Student: The target is a plasmid stabilization system protein from Hyphomicrobiales: MTKVTLSREAIEDLVRIGDYIFPSNPVRADTFVTELESKCLQLAKMPLAFSKVPHSSAAHIRRRPHGSYLIFYEILDAELVVLRILHGAQDYESILFPDD

The starting binder is a nanobody, numbered sequentially along its chain: QVQLQESGGGLVQAGGSLRLSCAASGRTDSIYAMGWYRQAPGKEREFVATIILDRLTHYADSVKGRFTISRDNAKNTVYLQMNSLKPEDTAVYYCAAALEANLNRISQPSEYNYWGQGTQVTVSS

This is the structural model for those sequences.
């Protein structure tokens, strides 16, 4: 089973997403963050199932959609690292590839 | 090496509250997750709660809504606030730390590299 690790940034993304939802729907904040975490865990069973980010500097980064959010991850040998969890309407390429 | 020292155990009446602390010392900058396990006499060691870094928390179903885990990275200390205690919560509570965590197995004791000596919590009816 491929090891799944959330980066520090991805963990902070999850907290920010929950905090965004919480004022209007505290129960949904918890359930949605739980859904996102579950989708990250599922990647261990199908690490190559989702498309690569179409960017010249991003040969190894893939994205998995869930609702309006994208789970960005990479695979290095026996380890899968979730890099970020970002809203699809954000300029996530600037976040992922700041030097471009 | 990481050393863990629990404190805050004791005797409390059902419905009461108790706060456990676990201070980590040594090479604490490498700790990815800290958590709590408990073991009642004659039973298997049971997952209670874990916190990844200082943000992402996981709880056993039996304690959700009653227990809260938190971590103060500046003090390298993890806390377990236990409210609405029941006699079934009576156990020795062990602090645990992991240098890396396989998120698929975060509740498994084999994921934790370091363990404290335990602190007794007794909930009387």
């Amino acid at each position: 089973m491929t090891k799944v690790t959330l980066s520090r940034e991805a963990i902070e993304d999850l907290v920010r997403i929950g905090d965004y939802i919480f004022p209007s729907n505290p129960v949904r904040a918890d359930t949605f963050v739980t859904e996102l975490e579950s989708k990250c865990l599922q990647l261990a069973k199908m690490p190559l199932a989702f498309s690569k980010v179409p960017h010249s500097s991003a040969a190894h980064i893939r994205r998995r959609p869930h609702g309006s959010y994208l789970i960005f991850y990479e695979i290095l040998d026996a380890e899968l690292v979730v890099l970020r969890i970002l809203h699809g309407a954000q300029d996530y390429e600037s976040i992922l590839f700041p030097d471009d | 090496q990481v050393q863990l020292q629990e404190s805050g155990g004791g005797l409390v009446q059902a419905g009461g509250s108790l706060r456990l602390s676990c201070a980590a010392s040594g090479r604490t900058d490498s700790i990815y997750a800290m958590g709590w396990y408990r073991q009642a006499p004659g039973k298997e060691r049971e997952f209670v709660a874990t916190i990844i870094l200082d943000r992402l928390t996981h709880y056993a179903d039996s304690v959700k809504g009653r227990f809260t885990i938190s971590r103060d990275n500046a003090k390298n200390t993890v806390y377990l606030q236990m409210n609405s205690l029941k006699p079934e919560d009576t156990a020795v509570y062990y602090c645990a730390a992991a240098l890396e965590a396989n998120l698929n197995r975060i509740s498994q004791p084999s994921e934790y590299n370091y363990w404290g000596q335990g602190t007794q919590v007794t909930v009387s009816s």

How does it sit?

Tutor: Its CDR3 runs along a target strand: Leu103 pairs backbones with target Val4, Asn104 hydrogen-bonds to the backbone of Thr2, and Glu100 forms a salt bridge with Lys3. Tyr32 in CDR1 meets the same strand. CDR2 faces the helices, reaching target Arg8, Ile11, Val15 and Glu37. These structures and all the binding verdicts are computed, not measured.

Student: Does Leu103Phe improve binding, or is it a liability?

Tutor: It's a predicted liability. Leucine nestles against target Val4, Leu6 and Leu41, whereas the mutant cannot be placed reliably. The ring may be too bulky there.

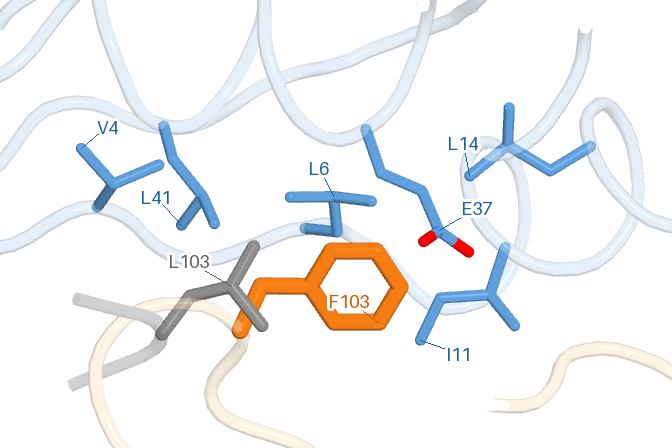
Leu103Phe, with the old side chain gray, the new one orange, and target residues including Val4, Leu6 and Leu41 blue. Here and below, any dashes link polar atoms that lie close in one sampled model; the discussion ignores those that don't recur across predictions.

Student: Before I order Leu56Ala, does it hurt binding?

Tutor: Yes, predicted binding suffers. This CDR2 leucine only grazes target Leu6, Ile11, Leu14 and Glu37, yet alanine leaves the pose uncertain. Even light hydrophobic cover may matter.

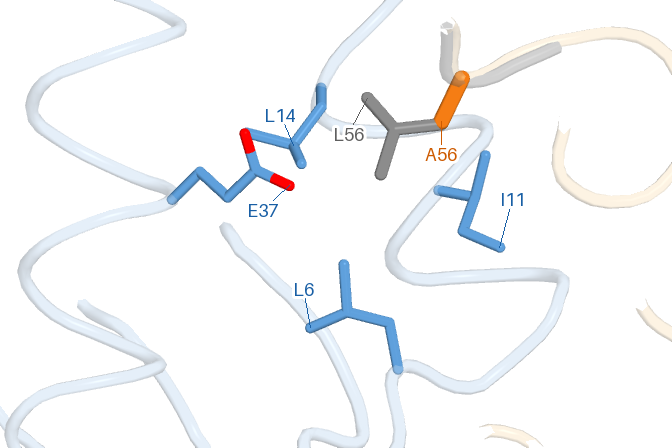
Leu56Ala laid onto the earlier pose, near target Leu6, Ile11, Leu14 and Glu37.

Student: Might Leu53Asp be expected to bind more poorly?

Tutor: Yes, poorer binding is expected. Leu53 in CDR2 rests against target Arg8 and Ile11, and no dependable pose emerges with aspartate. A charge beside Ile11 probably costs more than Arg8 could repay.

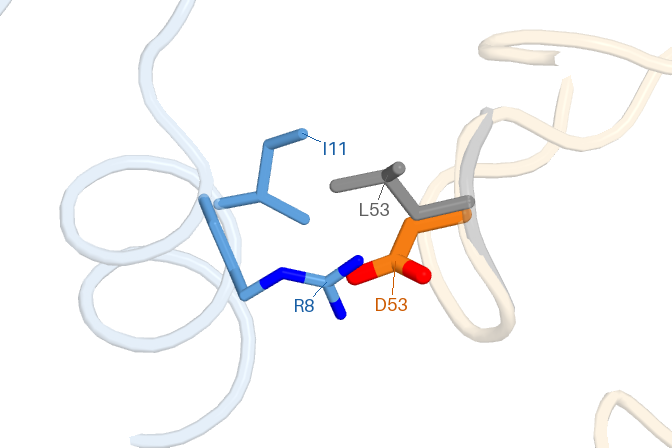
Leu53Asp laid onto the earlier pose, near target Arg8 and Ile11.

Student: Does Asn102Val make the association less stable?

Tutor: No, it is modelled as more stable, and this mutant becomes the running best. Either residue contacts target Lys3, but valine favors an extended backbone, which may suit this stretch of CDR3. Binder Arg55 also gains a salt bridge with target Asp30.

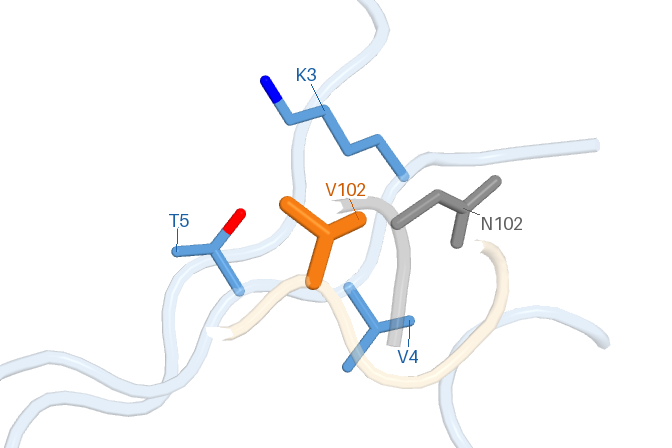
Asn102Val beside target Lys3, Val4 and Thr5.

Student: Is adding Leu53Gly an improvement or a liability?

Tutor: A large predicted improvement, so it is carried forward. Leucine leans on target Ile11, while glycine only skims Ile11 and Val15. However, binder Asp54 now meets target Val15, despite nearing the like-charged Asp19, and binder Arg55 reaches target Ala29. Losing the side chain may let the loop settle closer.

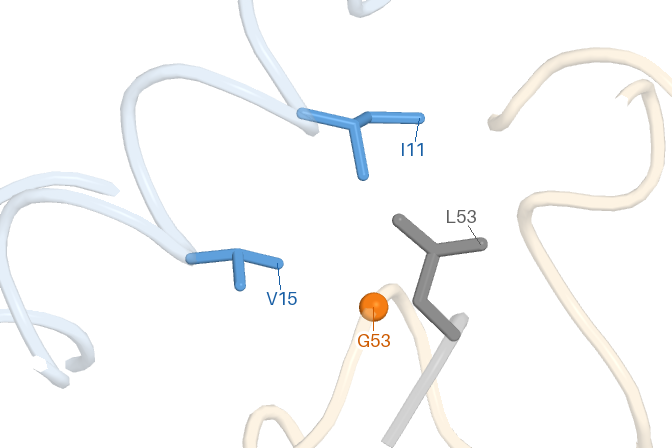
Leu53Gly beside target Ile11 and Val15.

Student: Before Arg55Ala goes on the order sheet, does it hurt?

Tutor: Yes, predicted binding suffers badly. Arginine lies against target Gly18, Ala29 and Val33 and forms salt bridges with Asp19 and Asp30. Alanine trades all that for a faint touch of Val15, and its CDR2 neighbors lose contacts too.

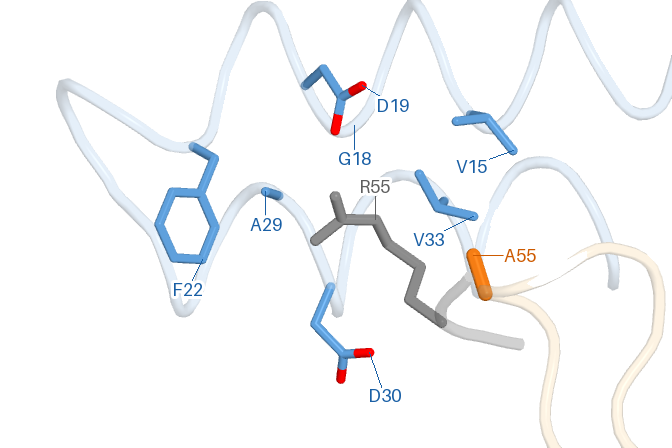
Arg55Ala among target Val15, Gly18, Asp19, Ala29, Asp30 and Val33.

Student: Might the Asn104Pro mutant bind more poorly?

Tutor: Yes, far poorer binding is expected. Asparagine hydrogen-bonds to the backbone of target Thr2 and Val4 and contacts Leu41. Proline cannot donate hydrogen bonds and restricts the loop, which may explain why no trustworthy pose appears.

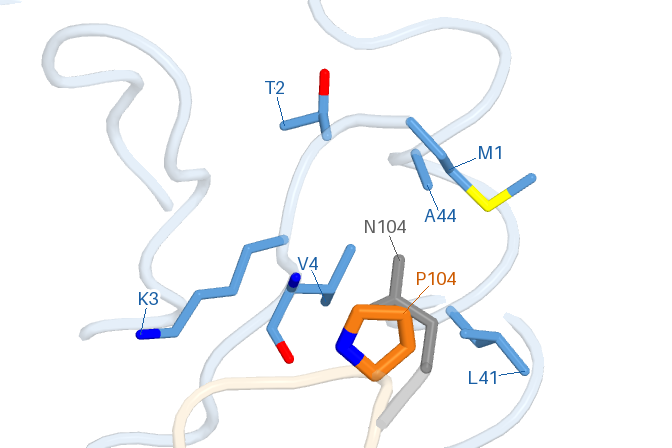
Asn104Pro laid onto the earlier pose, near target Thr2, Val4 and Leu41.

Student: Does Leu103Arg destabilize the association?

Tutor: Yes, it is predicted to be much less stable. Leucine pairs with the target's Val4 backbone and tucks against Leu6, Glu37 and Leu41; with arginine, the binder's placement is unresolved. As with phenylalanine, the side chain may be too large, and it brings charge to a mostly greasy spot.

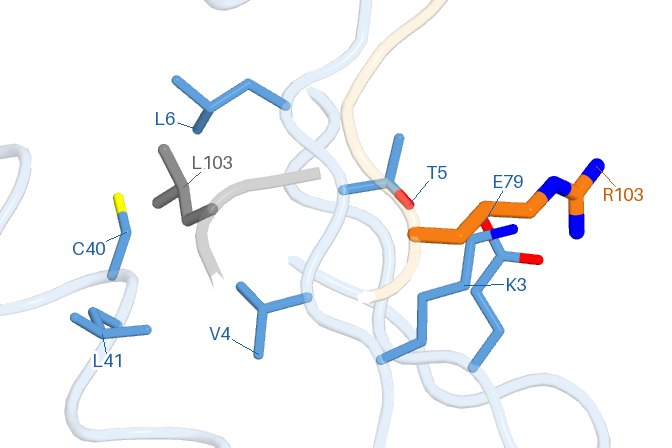
Leu103Arg laid onto the earlier pose, near target Val4, Leu6 and Leu41.

Student: Does Asp54Phe help, or is it a liability?

Tutor: It's a liability in the predictions. Phenylalanine keeps the contact with target Val15 and removes the like charge near Asp19, which sounds attractive. But binder Arg55 loses target Ala29, so the ring may disturb its neighbor.

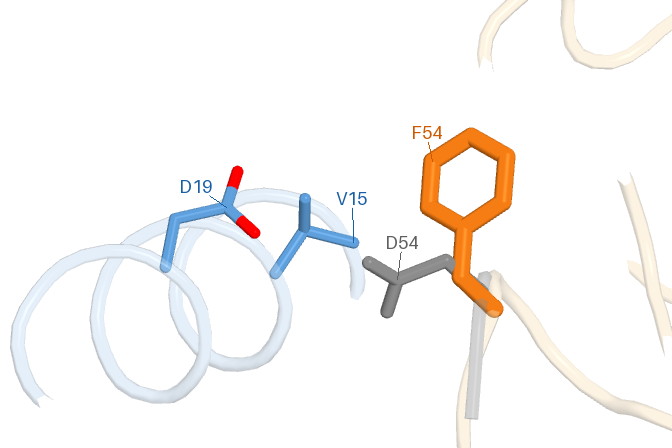
Asp54Phe beside target Val15 and Asp19.

Student: If I order Gly53Ile, will binding suffer?

Tutor: Yes, it is expected to. Isoleucine firms up glycine's light contact with target Ile11, but binder Asp54 loses target Val15 and binder Arg55 loses target Ala29. That undoes the contacts that came with glycine.

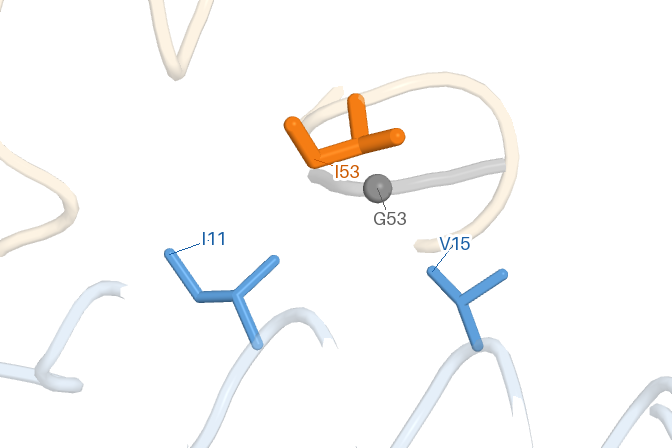
Gly53Ile beside target Ile11 and Val15.

Student: Should I expect poorer binding from Gly53Trp?

Tutor: Yes, that is the prediction. Tryptophan presses on target Ile11, binder Asp54 leaves target Val15, and binder Arg55 shifts from target Gly18 to Val15. Bulk here seems to displace the loop, even though new contacts form.

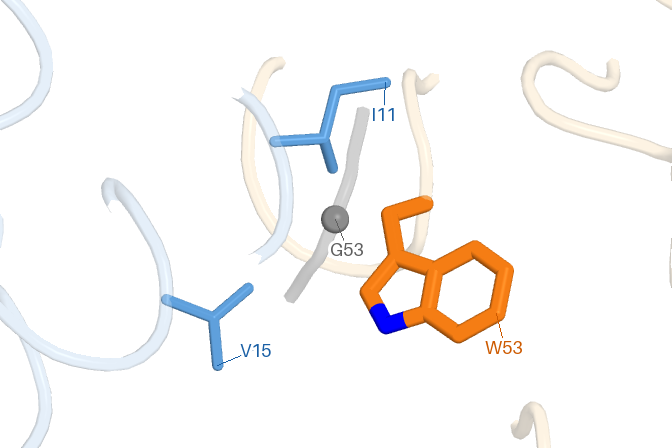
Gly53Trp beside target Ile11 and Val15.

Student: Does Arg55Gln make the complex less stable?

Tutor: Yes, much less stable, as modelled. Glutamine faces the same patch but only brushes target Leu14, Gly18, Ala29, Asp30 and Val33. Shorter and neutral, it cannot replace the salt bridges to Asp19 and Asp30.

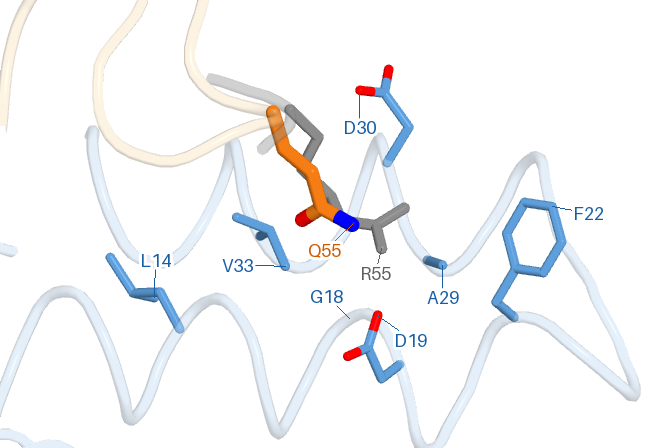
Arg55Gln among target Leu14, Gly18, Asp19, Ala29, Asp30 and Val33.

Student: Does Tyr32Leu improve binding or set it back?

Tutor: It improves predicted binding and joins Asn102Val and Leu53Gly in the running best. By now Tyr32 lies against target Arg8 and Ile11, and leucine keeps those partners, perhaps fitting them more comfortably. Binder Glu100 also regains its salt bridge with target Lys3.

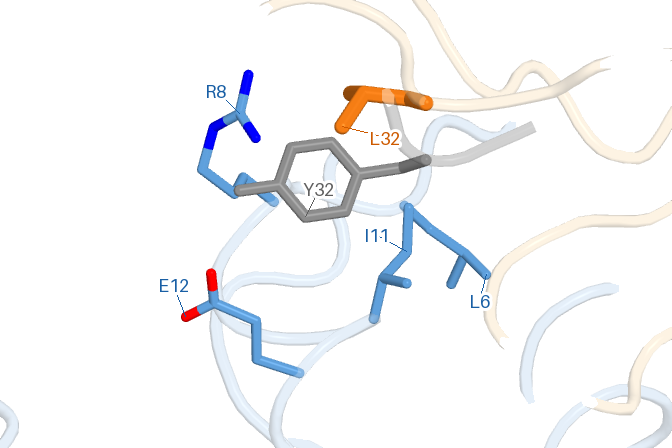
Tyr32Leu beside target Leu6, Arg8, Ile11 and Glu12.

Student: Before I order Leu56Ile, does the swap hurt?

Tutor: No, it's predicted to be essentially neutral, so leucine stays. Isoleucine retains target Val33 and Glu37 and adds Leu14. A similarly sized hydrophobe apparently serves equally well.

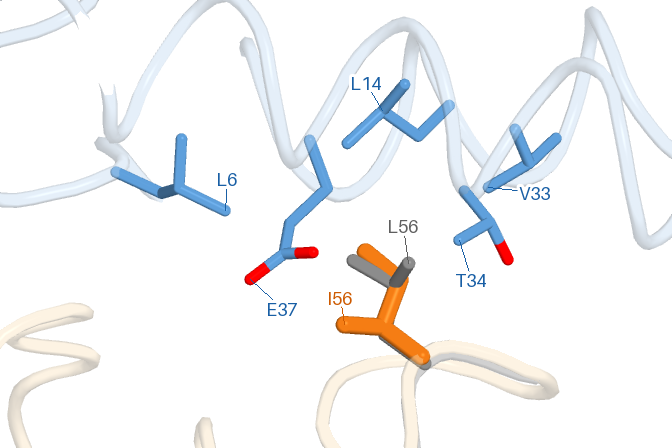
Leu56Ile beside target Leu14, Val33 and Glu37.

Student: Might His58Lys bind more poorly?

Tutor: Yes, weaker binding is expected. This CDR2 histidine's hydrogen bond to target Glu37 becomes a salt bridge, while binder Arg55 loses target Ala29. The charge pair may not repay the cost of pinning down a flexible lysine.

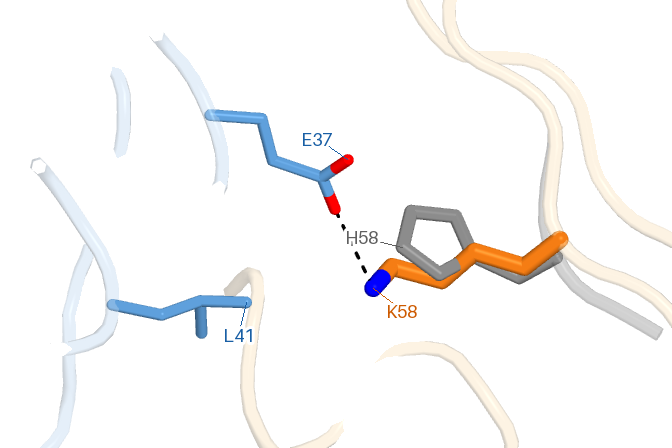
His58Lys beside target Glu37 and Leu41.

Student: Does Val102Phe loosen the association?

Tutor: Yes, computed stability falls sharply. Phenylalanine still contacts target Lys3, and its CDR3 neighbors gain contacts, but binder Asp54 and Arg55 lose target Val15 and Gly18, respectively. The ring may tilt the binder at CDR2's expense.

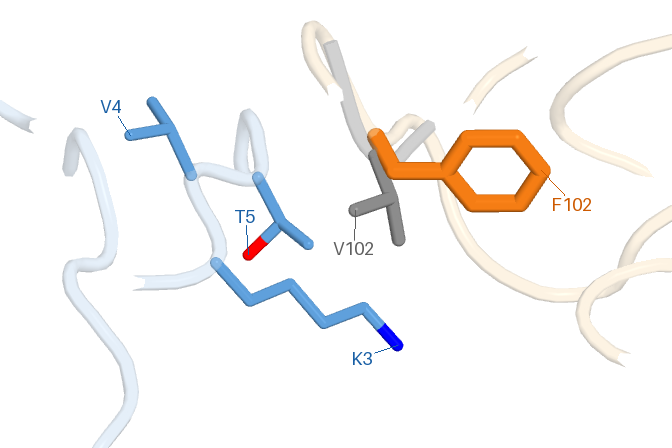
Val102Phe beside target Lys3, Val4 and Thr5.

Student: Is Asp29Ser in CDR1 a gain or a liability?

Tutor: Neither; predicted binding is about the same, and aspartate stays. It has no consistent target partner, while serine makes a backbone hydrogen bond to target Arg8 that seems to add little.

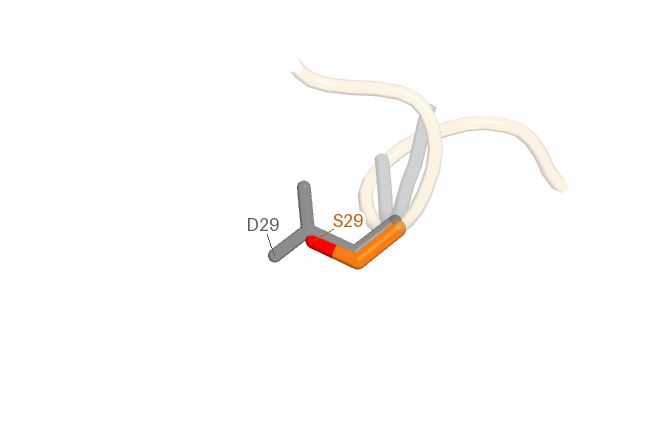
Asp29Ser, with no target residue close enough to be drawn.

Student: Before I put Ala101Tyr on the order sheet, does it hurt binding?

Tutor: Yes, severely, according to the prediction. Tyrosine keeps alanine's backbone pairing with target Leu6, adds side-chain contact with Leu6 and Ile11, and hydrogen-bonds to Glu37. Yet binder Asp54 and Arg55 lose target Val15 and Ala29, suggesting that bulk in CDR3 wedges CDR2 away.

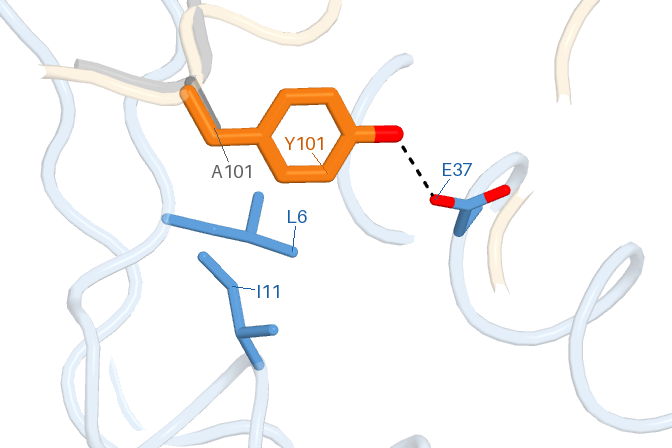
Ala101Tyr beside target Leu6, Ile11 and Glu37.

Student: Would you expect Arg55Phe to bind more poorly?

Tutor: Yes, poorer binding is predicted. The ring finds target Leu14, Val15 and Val33 but forfeits the salt bridges to Asp19 and Asp30. Hydrophobic contact appears to compensate only partly.

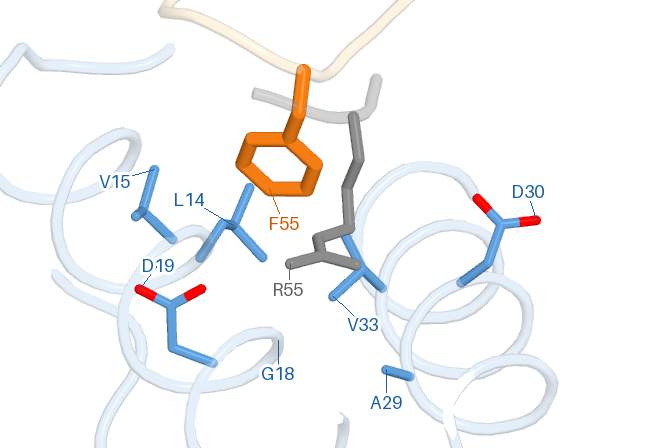
Arg55Phe among target Leu14, Val15, Asp19, Asp30 and Val33.

Student: Which design comes out best overall?

Tutor: Tyr32Leu/Leu53Gly/Asn102Val, which has a confidently modelled interface and is predicted to bind far better than the start: QVQLQESGGGLVQAGGSLRLSCAASGRTDSILAMGWYRQAPGKEREFVATIIGDRLTHYADSVKGRFTISRDNAKNTVYLQMNSLKPEDTAVYYCAAALEAVLNRISQPSEYNYWGQGTQVTVSS

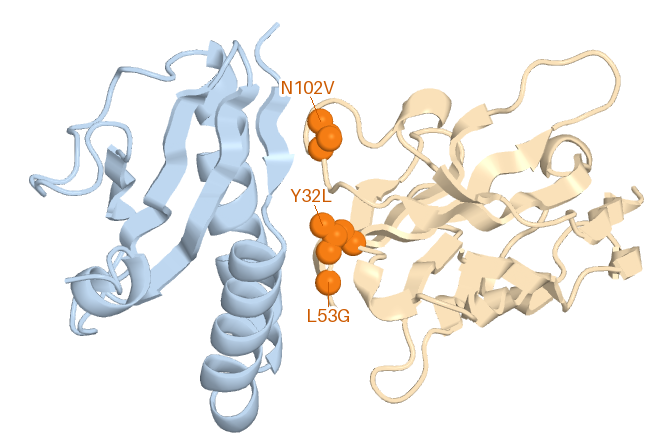
The final complex, with the target pale blue, the binder pale orange and Tyr32Leu/Leu53Gly/Asn102Val as orange spheres.

Student: So what does this target want from a binder?

Tutor: The predictions favor holding its strand and helices together. Along the strand, that means small Ala101 and aliphatic Leu103 pairing backbones with target Leu6 and Val4, compact Val102 between them, Asn104 supplying hydrogen bonds, and acidic Glu100 meeting target Lys3.

On the helices, they favor long, positive Arg55 between target Asp19 and Asp30, with glycine at binder position 53 apparently making room. They also prefer Leu32 against target Arg8 and Ile11, leucine or isoleucine at binder position 56, and His58 facing target Glu37.

They argue against removing the charge at binder position 55, proline at 104, arginine at 103, and aromatic bulk at 53, 54 or 101 through 103. Extra contact at one position tends to be a poor trade when CDR2 loses its fit.